Interviewer: The target is a bacterial 2Fe-2S ferredoxin-type domain-containing protein: MAAELEAFQVTFLLPSGEQPTIPIGREEHIWDAASAAGIKLPAMCHQGYCLTCSARLVDGGEVDQTDSLVYYPEDRDAGFVLPCTGKPRSDLRLRTHQAKQMREFRKGRKLIAPYSWSEE

The starting antibody Fv, numbered sequentially along each chain, is: VH: EVQLVQSGAEVKKPGSSVKVSCKASGGIFRDSIISWVRQAPGQGLEWMGGILVLVGKTNYAQKFQGRVTITADESTSTAYMELSSLRSEDTAVYYCARIDIMSPSNAFDSWGQGTLVTVSS VL: NFMLTQPHSVSESPGKTVTISCTRSSGSIGNYPVYWYQQRPGSAPTTVIYRDDKRPSGVPDRFSGSIDSSSNSASLTISGLKTEDEADYYCQSDESKRPGIVFGGGTKLTVL

This is the structural model for those sequences.
Amino acid sequence: MAAELEAFQVTFLLPSGEQPTIPIGREEHIWDAASAAGIKLPAMCHQGYCLTCSARLVDGGEVDQTDSLVYYPEDRDAGFVLPCTGKPRSDLRLRTHQAKQMREFRKGRKLIAPYSWSEE
Amino acid sequence: EVQLVQSGAEVKKPGSSVKVSCKASGGIFRDSIISWVRQAPGQGLEWMGGILVLVGKTNYAQKFQGRVTITADESTSTAYMELSSLRSEDTAVYYCARIDIMSPSNAFDSWGQGTLVTVSS
Amino acid sequence: NFMLTQPHSVSESPGKTVTISCTRSSGSIGNYPVYWYQQRPGSAPTTVIYRDDKRPSGVPDRFSGSIDSSSNSASLTISGLKTEDEADYYCQSDESKRPGIVFGGGTKLTVL
């Protein structure tokens, strides 16, 4: 099936200012593909609940988050992505290292806002 | 501090099922991932699966997919693991263990005492 | 899937230092948190190290964890060995491609 072989261009906006772009298959988890390409991203649980891996879409795009244990419609509407369990469904530009922002967003909406192990 | 207390030892025949309970006290049960880990005699630890209580979502190790069912009951703060089609190789001590999803440690912060399940004809 | 390989057994005298290794077969060990568990005979495991090198409350500071990216391994180091440290020790890390938890095969520590 052509859709199952489809890959998307994913750009990571890193805190360093670097913006690497790699192709990621539609059935690959974004974090795993980044790691295989030598791009260092935060993670802890790899199950989509701890928010450590949080990123945010910059220019729209679609990510399949159905593998995530805790991911709310509010998160999707705000453009938050959990790359550890997320699979691309379009080309993406992701601002990485967004755990603090996603936690504050969740708290403001009284949603569960788990800690991340990368909080300084 | 969270404590996990499991149901007592069981002796089962091959082909039957066993259901082990894990009652939590302390902490906030809905914020838990309850994992099940077994240990055959003289062997190491083997993760079977777990449940995030908040949403009832389960993950199972591939080896046990189709034979294990993990559930949770918030009203009693109790998680359950049911293993079907038992074989002699399923003889083991079965542990439950908890992760608090609100904790930055992401570590098991409590383990049950273990439940010996013996499968013999 | 990946494996975590530990030595089957290690032994050392009281007061000395022992190091237990945990080598990851695929994927970089530095990309996934490593946990260490102590299990005394007849007892449930207890966590002695979480997230590579951190100790839960109540675990003595003579227990330490470390990561060596060049050998793709983690280590549990126990200094000032006591006879009460005699136990099985397991490392644990996560699968890279699916949600899941993998334990090492375990190491029996004998304190003689």

Designer: Every structure and binding effect discussed here is computed, not measured.

Interviewer: What does light Pro33Asn do in the first round?

Designer: It is predicted to be strongly deleterious. This CDR-L1 proline rests against target Met44. The variant cannot be placed reliably on the target, so the asparagine's contacts are unknown.

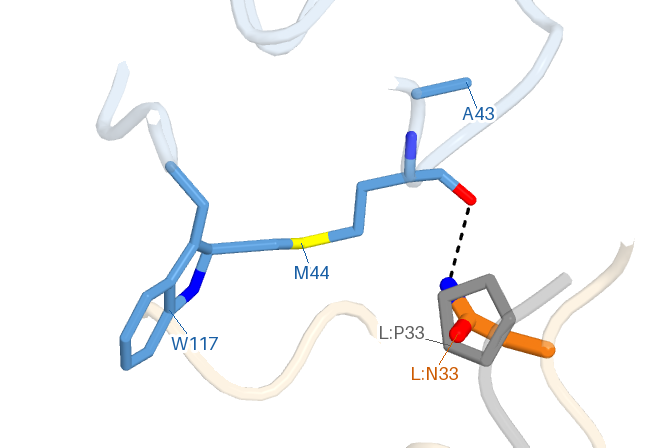
Light Pro33Asn near target Met44 and Trp117, with the old side chain gray, the new one orange and target residues blue. Here and below, any dashes link polar atoms that lie close in one sampled model; the discussion ignores those that don't recur across predictions.

Interviewer: And light Tyr32Asn/Asp94Tyr?

Designer: Predicted affinity falls. Light Tyr32 lies against target Trp31 and His46, while Asp94 in CDR-L3 grazes target Met44 and Cys45. No dependable structure emerges, but losing the aromatic ring at light 32 may contribute.

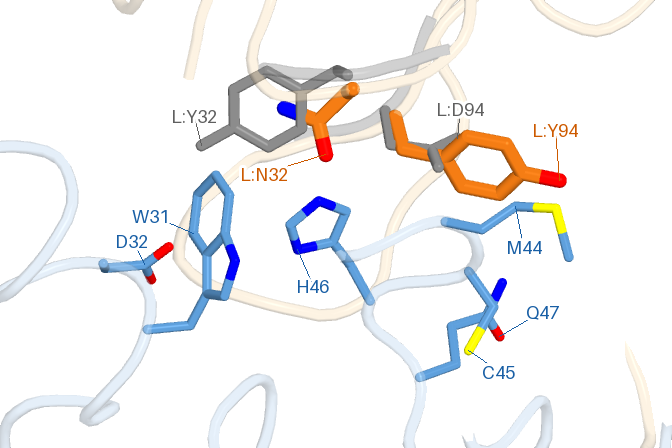
Light Tyr32Asn/Asp94Tyr overlaid on the earlier pose, near target Trp31, Met44 and His46.

Interviewer: What about heavy Leu54Lys with light Tyr35Arg?

Designer: The predicted effect is negative, and the binding geometry is uncertain. Leu54 in CDR-H2 meets target Ile112, a nonpolar partner that probably suits lysine poorly. Light Tyr35 has no consistent target contact.

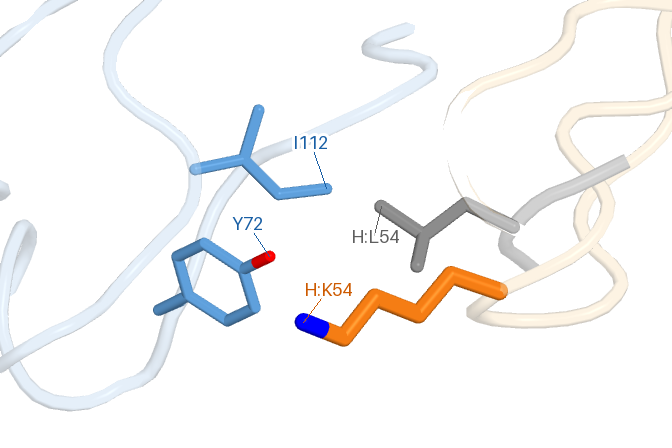
Heavy Leu54Lys near target Tyr72 and Ile112.

Interviewer: Heavy Val55Ile with light Asp94Glu?

Designer: That pair is inferior by the score. Heavy Val55 only brushes target Leu69, and light Asp94 is similarly peripheral. Each grows by one carbon, but without a trustworthy structure the contacts offer no explanation.

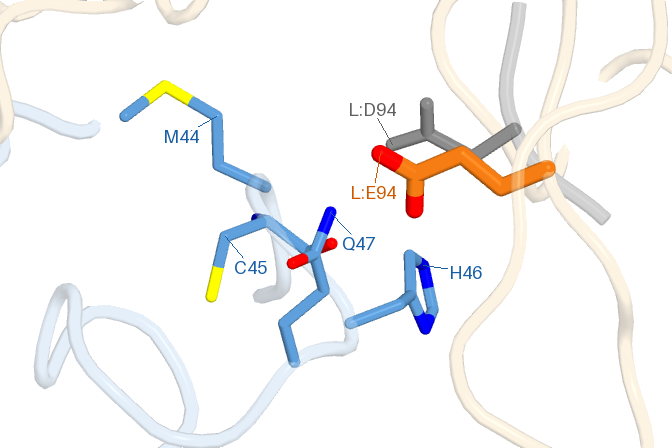
Light Asp94Glu near target Met44, Cys45 and His46.

Interviewer: How does heavy Ile101Leu/Met102Gly with light Asn31His fare?

Designer: It is predicted to bind far more weakly. In CDR-H3, Ile101 meets target Tyr49, and Met102 covers target Ala113 and Pro114. Light Asn31 contacts target Trp31 and hydrogen-bonds to target Ser35. Any of these could suffer, as the new arrangement is unresolved.

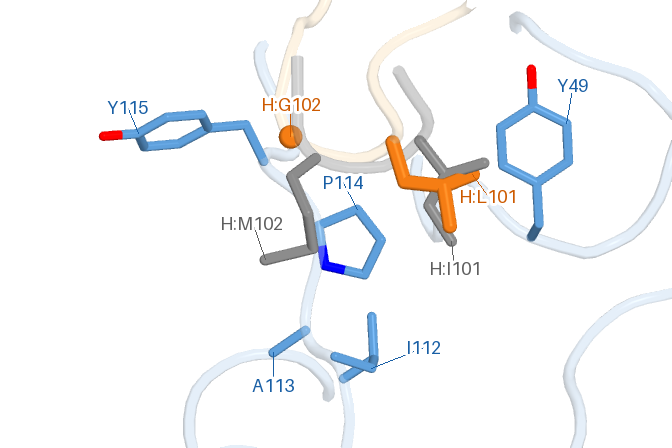
Heavy Ile101Leu/Met102Gly near target Tyr49, Ala113 and Pro114.

Interviewer: And heavy Leu54Ile/Asn106Phe with light Pro33Asn?

Designer: Predicted affinity rises, making this the current lead. Heavy Ile54 keeps the contact with target Ile112. In CDR-H3, Asn106 touches target Met44 and hydrogen-bonds to Tyr49; phenylalanine gives up that bond but spreads across target Met44, Cys45, Tyr49, Cys50 and Tyr115, a sulfur-rich, aromatic patch that plausibly suits a ring.

Light Asn33 now hydrogen-bonds to the backbone of target Met44, and light Pro99 gains contact with target Asp67. Since light Pro33Asn alone scores so poorly, its effect either depends on its neighbors or is outweighed here.

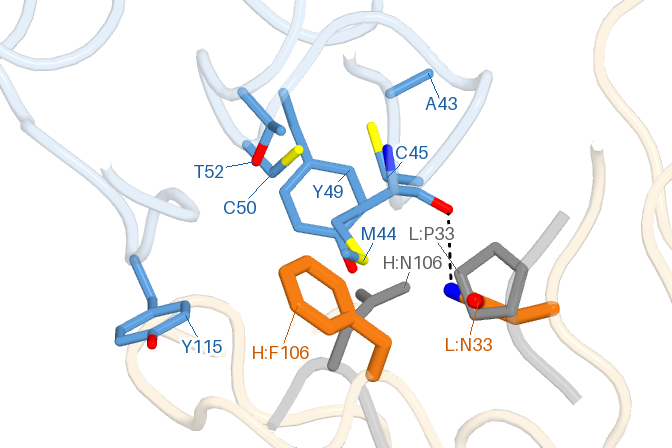
Heavy Asn106Phe and light Pro33Asn near target Met44, Cys45, Tyr49, Cys50 and Tyr115.

Interviewer: What does heavy Asp31Tyr/Ser103Val do to that lead?

Designer: It is predicted to be beneficial, and both replacements carry forward. Asp31 in CDR-H1 skims target Ile112, and Ser103 in CDR-H3 skims target Tyr115; neither successor holds a steady contact. Elsewhere, CDR-H3 gains packing with target Trp117 but loses some with Pro114 and Tyr115, plus a backbone hydrogen bond. That exchange doesn't clearly explain the gain.

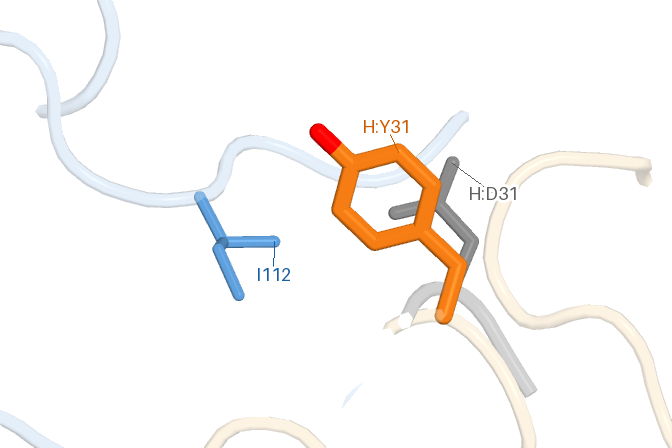
Heavy Asp31Tyr near target Ile112.

Interviewer: Heavy Asn59Thr/Ile101Val?

Designer: Predicted affinity falls sharply, with no reliable placement. Asn59 in CDR-H2 is marginal to target Asp67 and Leu69, whereas heavy Ile101 presses against target Tyr49. Valine may be too short, though neither replacement is isolated.

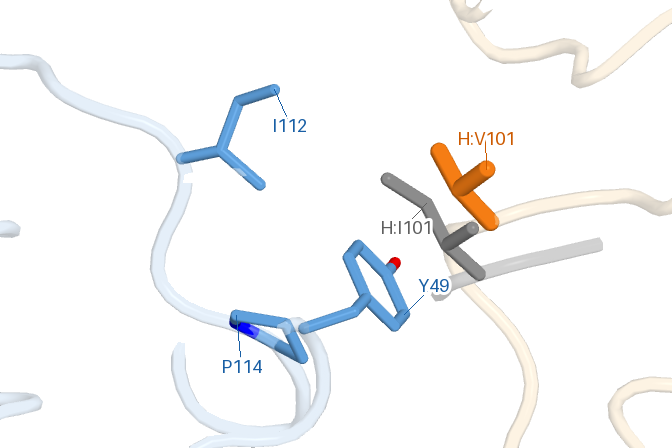
Heavy Ile101Val near target Tyr49 and Pro114.

Interviewer: What happens with light Asn33Pro/Ser96Asp/Lys97Glu?

Designer: It is predicted to bind much more weakly than the current lead. Light Pro33 rests against target Met44 again but cannot donate asparagine's hydrogen bond to its backbone. In CDR-L3, Ser96 and Lys97 both graze target His29, and Ser96 also skims target Asp32. Light Glu97 gains a backbone hydrogen bond with target His29, but light Asp96 stays near target Asp32, where like charges may repel. Either that or the lost bond could contribute.

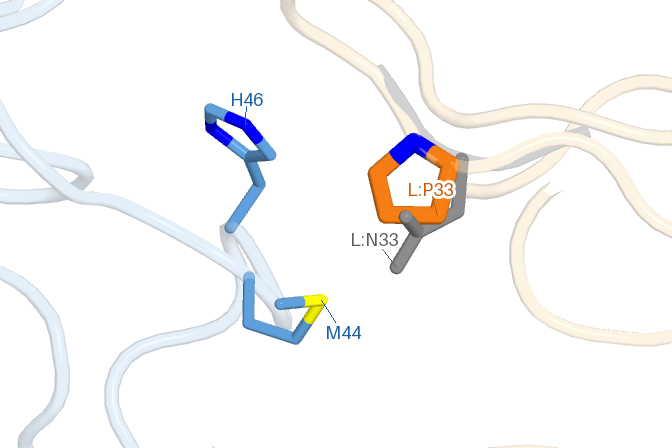
Light Asn33Pro near target Met44 and His46.

Interviewer: And heavy Ile33Thr alone?

Designer: The predicted effect is strongly negative. This CDR-H1 isoleucine bridges target Tyr49 and Leu69. The variant's geometry is uncertain, but a smaller, polar side chain probably fills that hydrophobic space poorly.

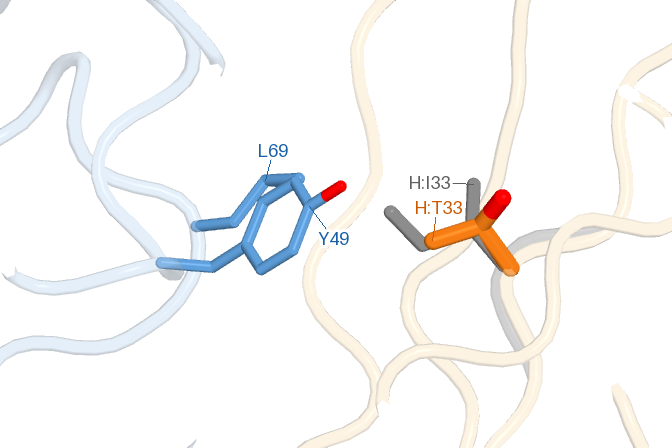
Heavy Ile33Thr overlaid on the earlier pose, near target Tyr49 and Leu69.

Interviewer: What about heavy Phe106Gly with light Ser96Asp?

Designer: It is predicted to bind more weakly. Heavy Phe106 covers target Met44, Cys45, Tyr49, Cys50 and Trp117, while glycine scarcely reaches target Tyr49 and Tyr115. Light Asp96 also sits near the like-charged target Asp32. New heavy-chain contacts with target Trp117 and Val70 apparently don't compensate.

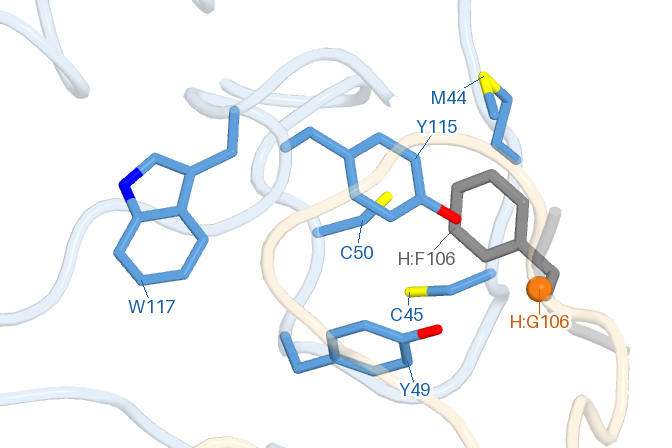
Heavy Phe106Gly near target Met44, Tyr49 and Trp117.

Interviewer: Light Lys97Arg/Pro99Ser?

Designer: It is predicted to be neutral, so the current lead stays. In CDR-L3, arginine remains peripheral to target His29, as lysine is, and serine loses proline's contact with target Asp67. A new salt bridge from light Arg51 to target Glu119 may offset this and lost packing at target Val70 and Trp117.

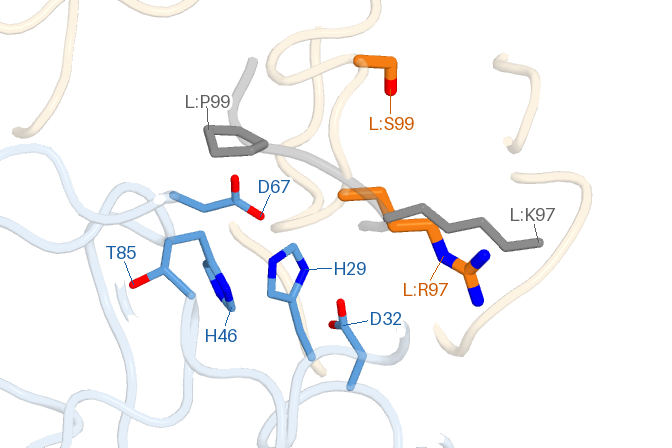
Light Lys97Arg/Pro99Ser near target His29, Asp32 and Asp67.

Interviewer: And heavy Ile99Lys with light Tyr32Phe?

Designer: This is superior by the score and becomes the current lead. Heavy 99 only grazes target Tyr49 either way. Light Phe32 loses tyrosine's hydrogen bond to target Asp32 but stays against target Trp31 and His46, suggesting that the ring matters more than the hydroxyl. Heavy Ile101 also regains target Pro114. Neither replacement can take sole credit.

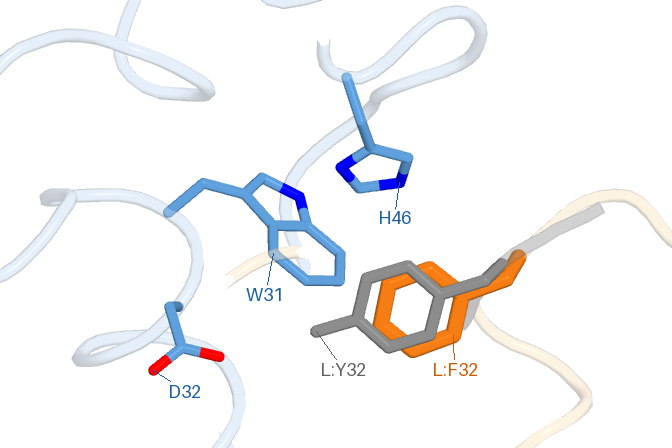
Light Tyr32Phe near target Trp31, Asp32 and His46.

Interviewer: Heavy Val55Leu with light Pro99Asn?

Designer: Predicted affinity falls steeply. Heavy Leu55 makes firmer contact with target Val70, and light Asn99 trades proline's packing for a hydrogen bond to the backbone of target Asp67. The cost may lie elsewhere: heavy Leu52, heavy Ile101 and light Asp94 lose target Val70, Pro114 and His46, respectively.

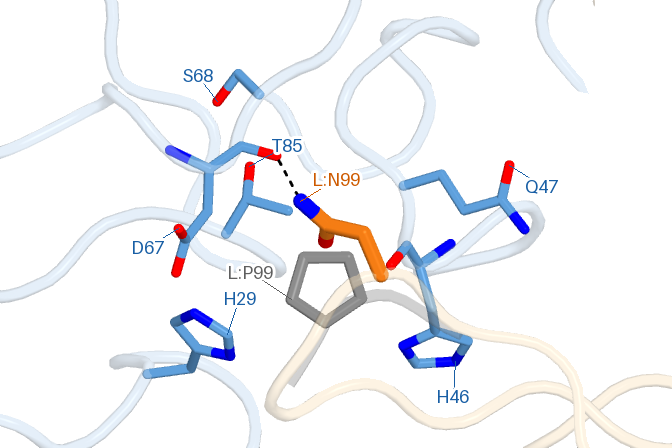
Light Pro99Asn near target His29, His46 and Asp67.

Interviewer: How about heavy Ile101Tyr with light Lys97Glu?

Designer: It is predicted to be highly deleterious, and no convincing complex emerges. Tyrosine may crowd the space isoleucine fills by target Tyr49 and Pro114. In the current lead, light Lys97 forms a salt bridge with target Asp32, which glutamate would probably repel.

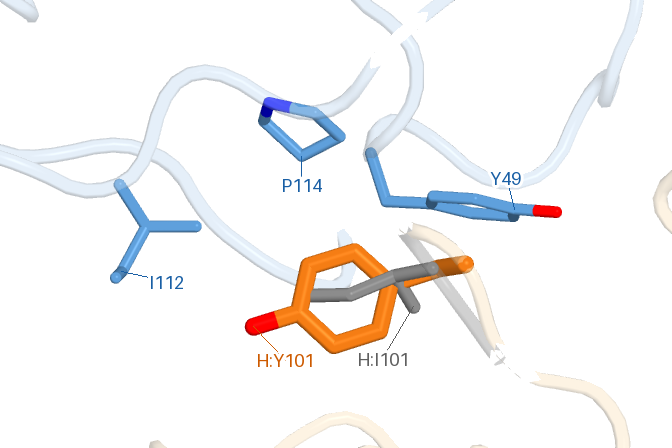
Heavy Ile101Tyr overlaid on the earlier pose, near target Tyr49 and Pro114.

Interviewer: Heavy Tyr31Met/Pro104Ser?

Designer: That is far inferior by the score, with the geometry unresolved. Heavy Tyr31 merely brushes target Ile112, but heavy Pro104 sits against target Tyr115 and Glu120. Serine might lose that packing and loosen CDR-H3.

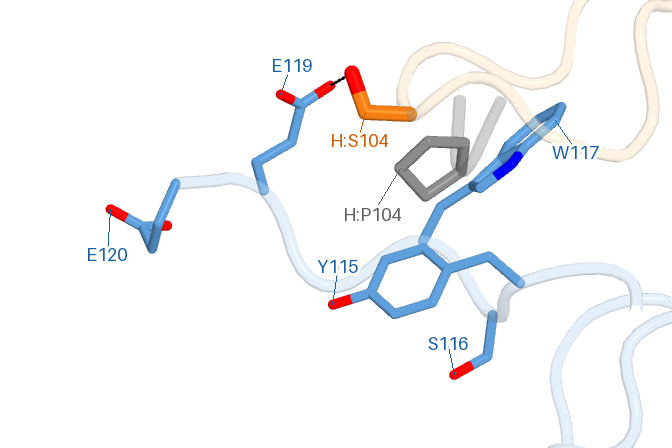
Heavy Pro104Ser near target Tyr115 and Glu120.

Interviewer: And heavy Val103Ser?

Designer: It is predicted to bind more tightly and is kept. Both side chains only skim target Tyr115, but neighboring heavy Met102 gains contact with target Ala113, so restoring serine may help through loop shape.

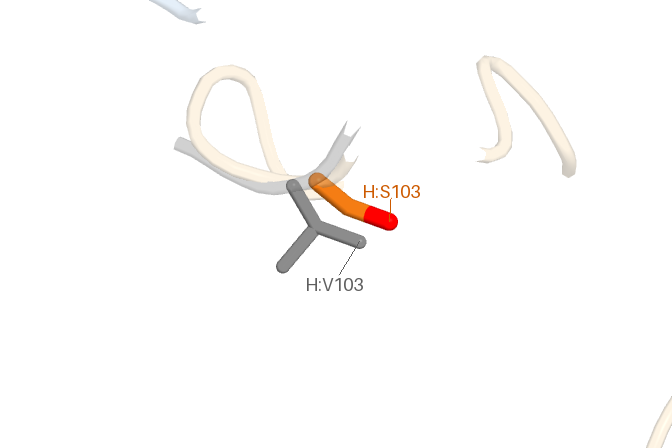
Heavy Val103Ser, with no target residue close enough to draw.

Interviewer: Which design is best overall?

Designer: This one, far superior to the start by the score. It carries heavy Asp31Tyr/Leu54Ile/Ile99Lys/Asn106Phe and light Tyr32Phe/Pro33Asn: VH: EVQLVQSGAEVKKPGSSVKVSCKASGGIFRYSIISWVRQAPGQGLEWMGGILVIVGKTNYAQKFQGRVTITADESTSTAYMELSSLRSEDTAVYYCARKDIMSPSFAFDSWGQGTLVTVSS VL: NFMLTQPHSVSESPGKTVTISCTRSSGSIGNFNVYWYQQRPGSAPTTVIYRDDKRPSGVPDRFSGSIDSSSNSASLTISGLKTEDEADYYCQSDESKRPGIVFGGGTKLTVL

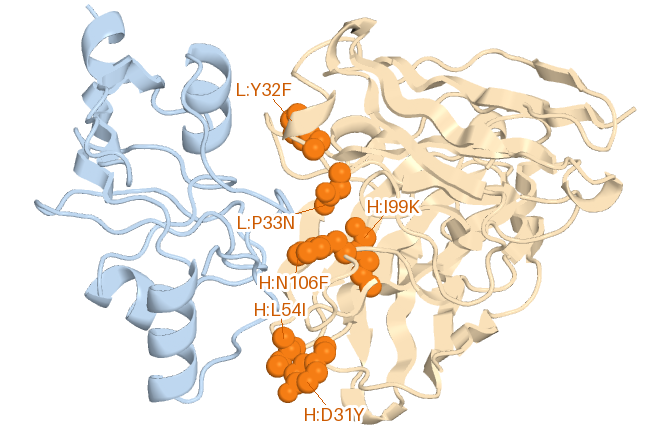
The final complex, with the target pale blue, the binder pale orange and side chains that differ from the start as orange spheres.

Interviewer: What does this target want from a binder?

Designer: The predictions favor a hydrophobic center around target Tyr49, with isoleucines at heavy 33 and 101 and phenylalanine at heavy 106. Around it, nonpolar heavy Ile54, Met102 and Pro104 follow target Ile112 through Tyr115. Heavy Leu52 covers target Leu69 and Val70, and heavy Lys57 hydrogen-bonds to the target backbone at Thr66 and Ser68.

On the light chain, they favor an aromatic ring at 32 against target Trp31 and His46, a hydrogen-bonding Asn31 by target Ser35, and Ser96 and Lys97 facing target Asp32. They disfavor threonine at heavy 33 and, judging from combined replacements, reshaping heavy 101, removing the rings at heavy 106 or light 32, and placing acidic side chains near target Asp32.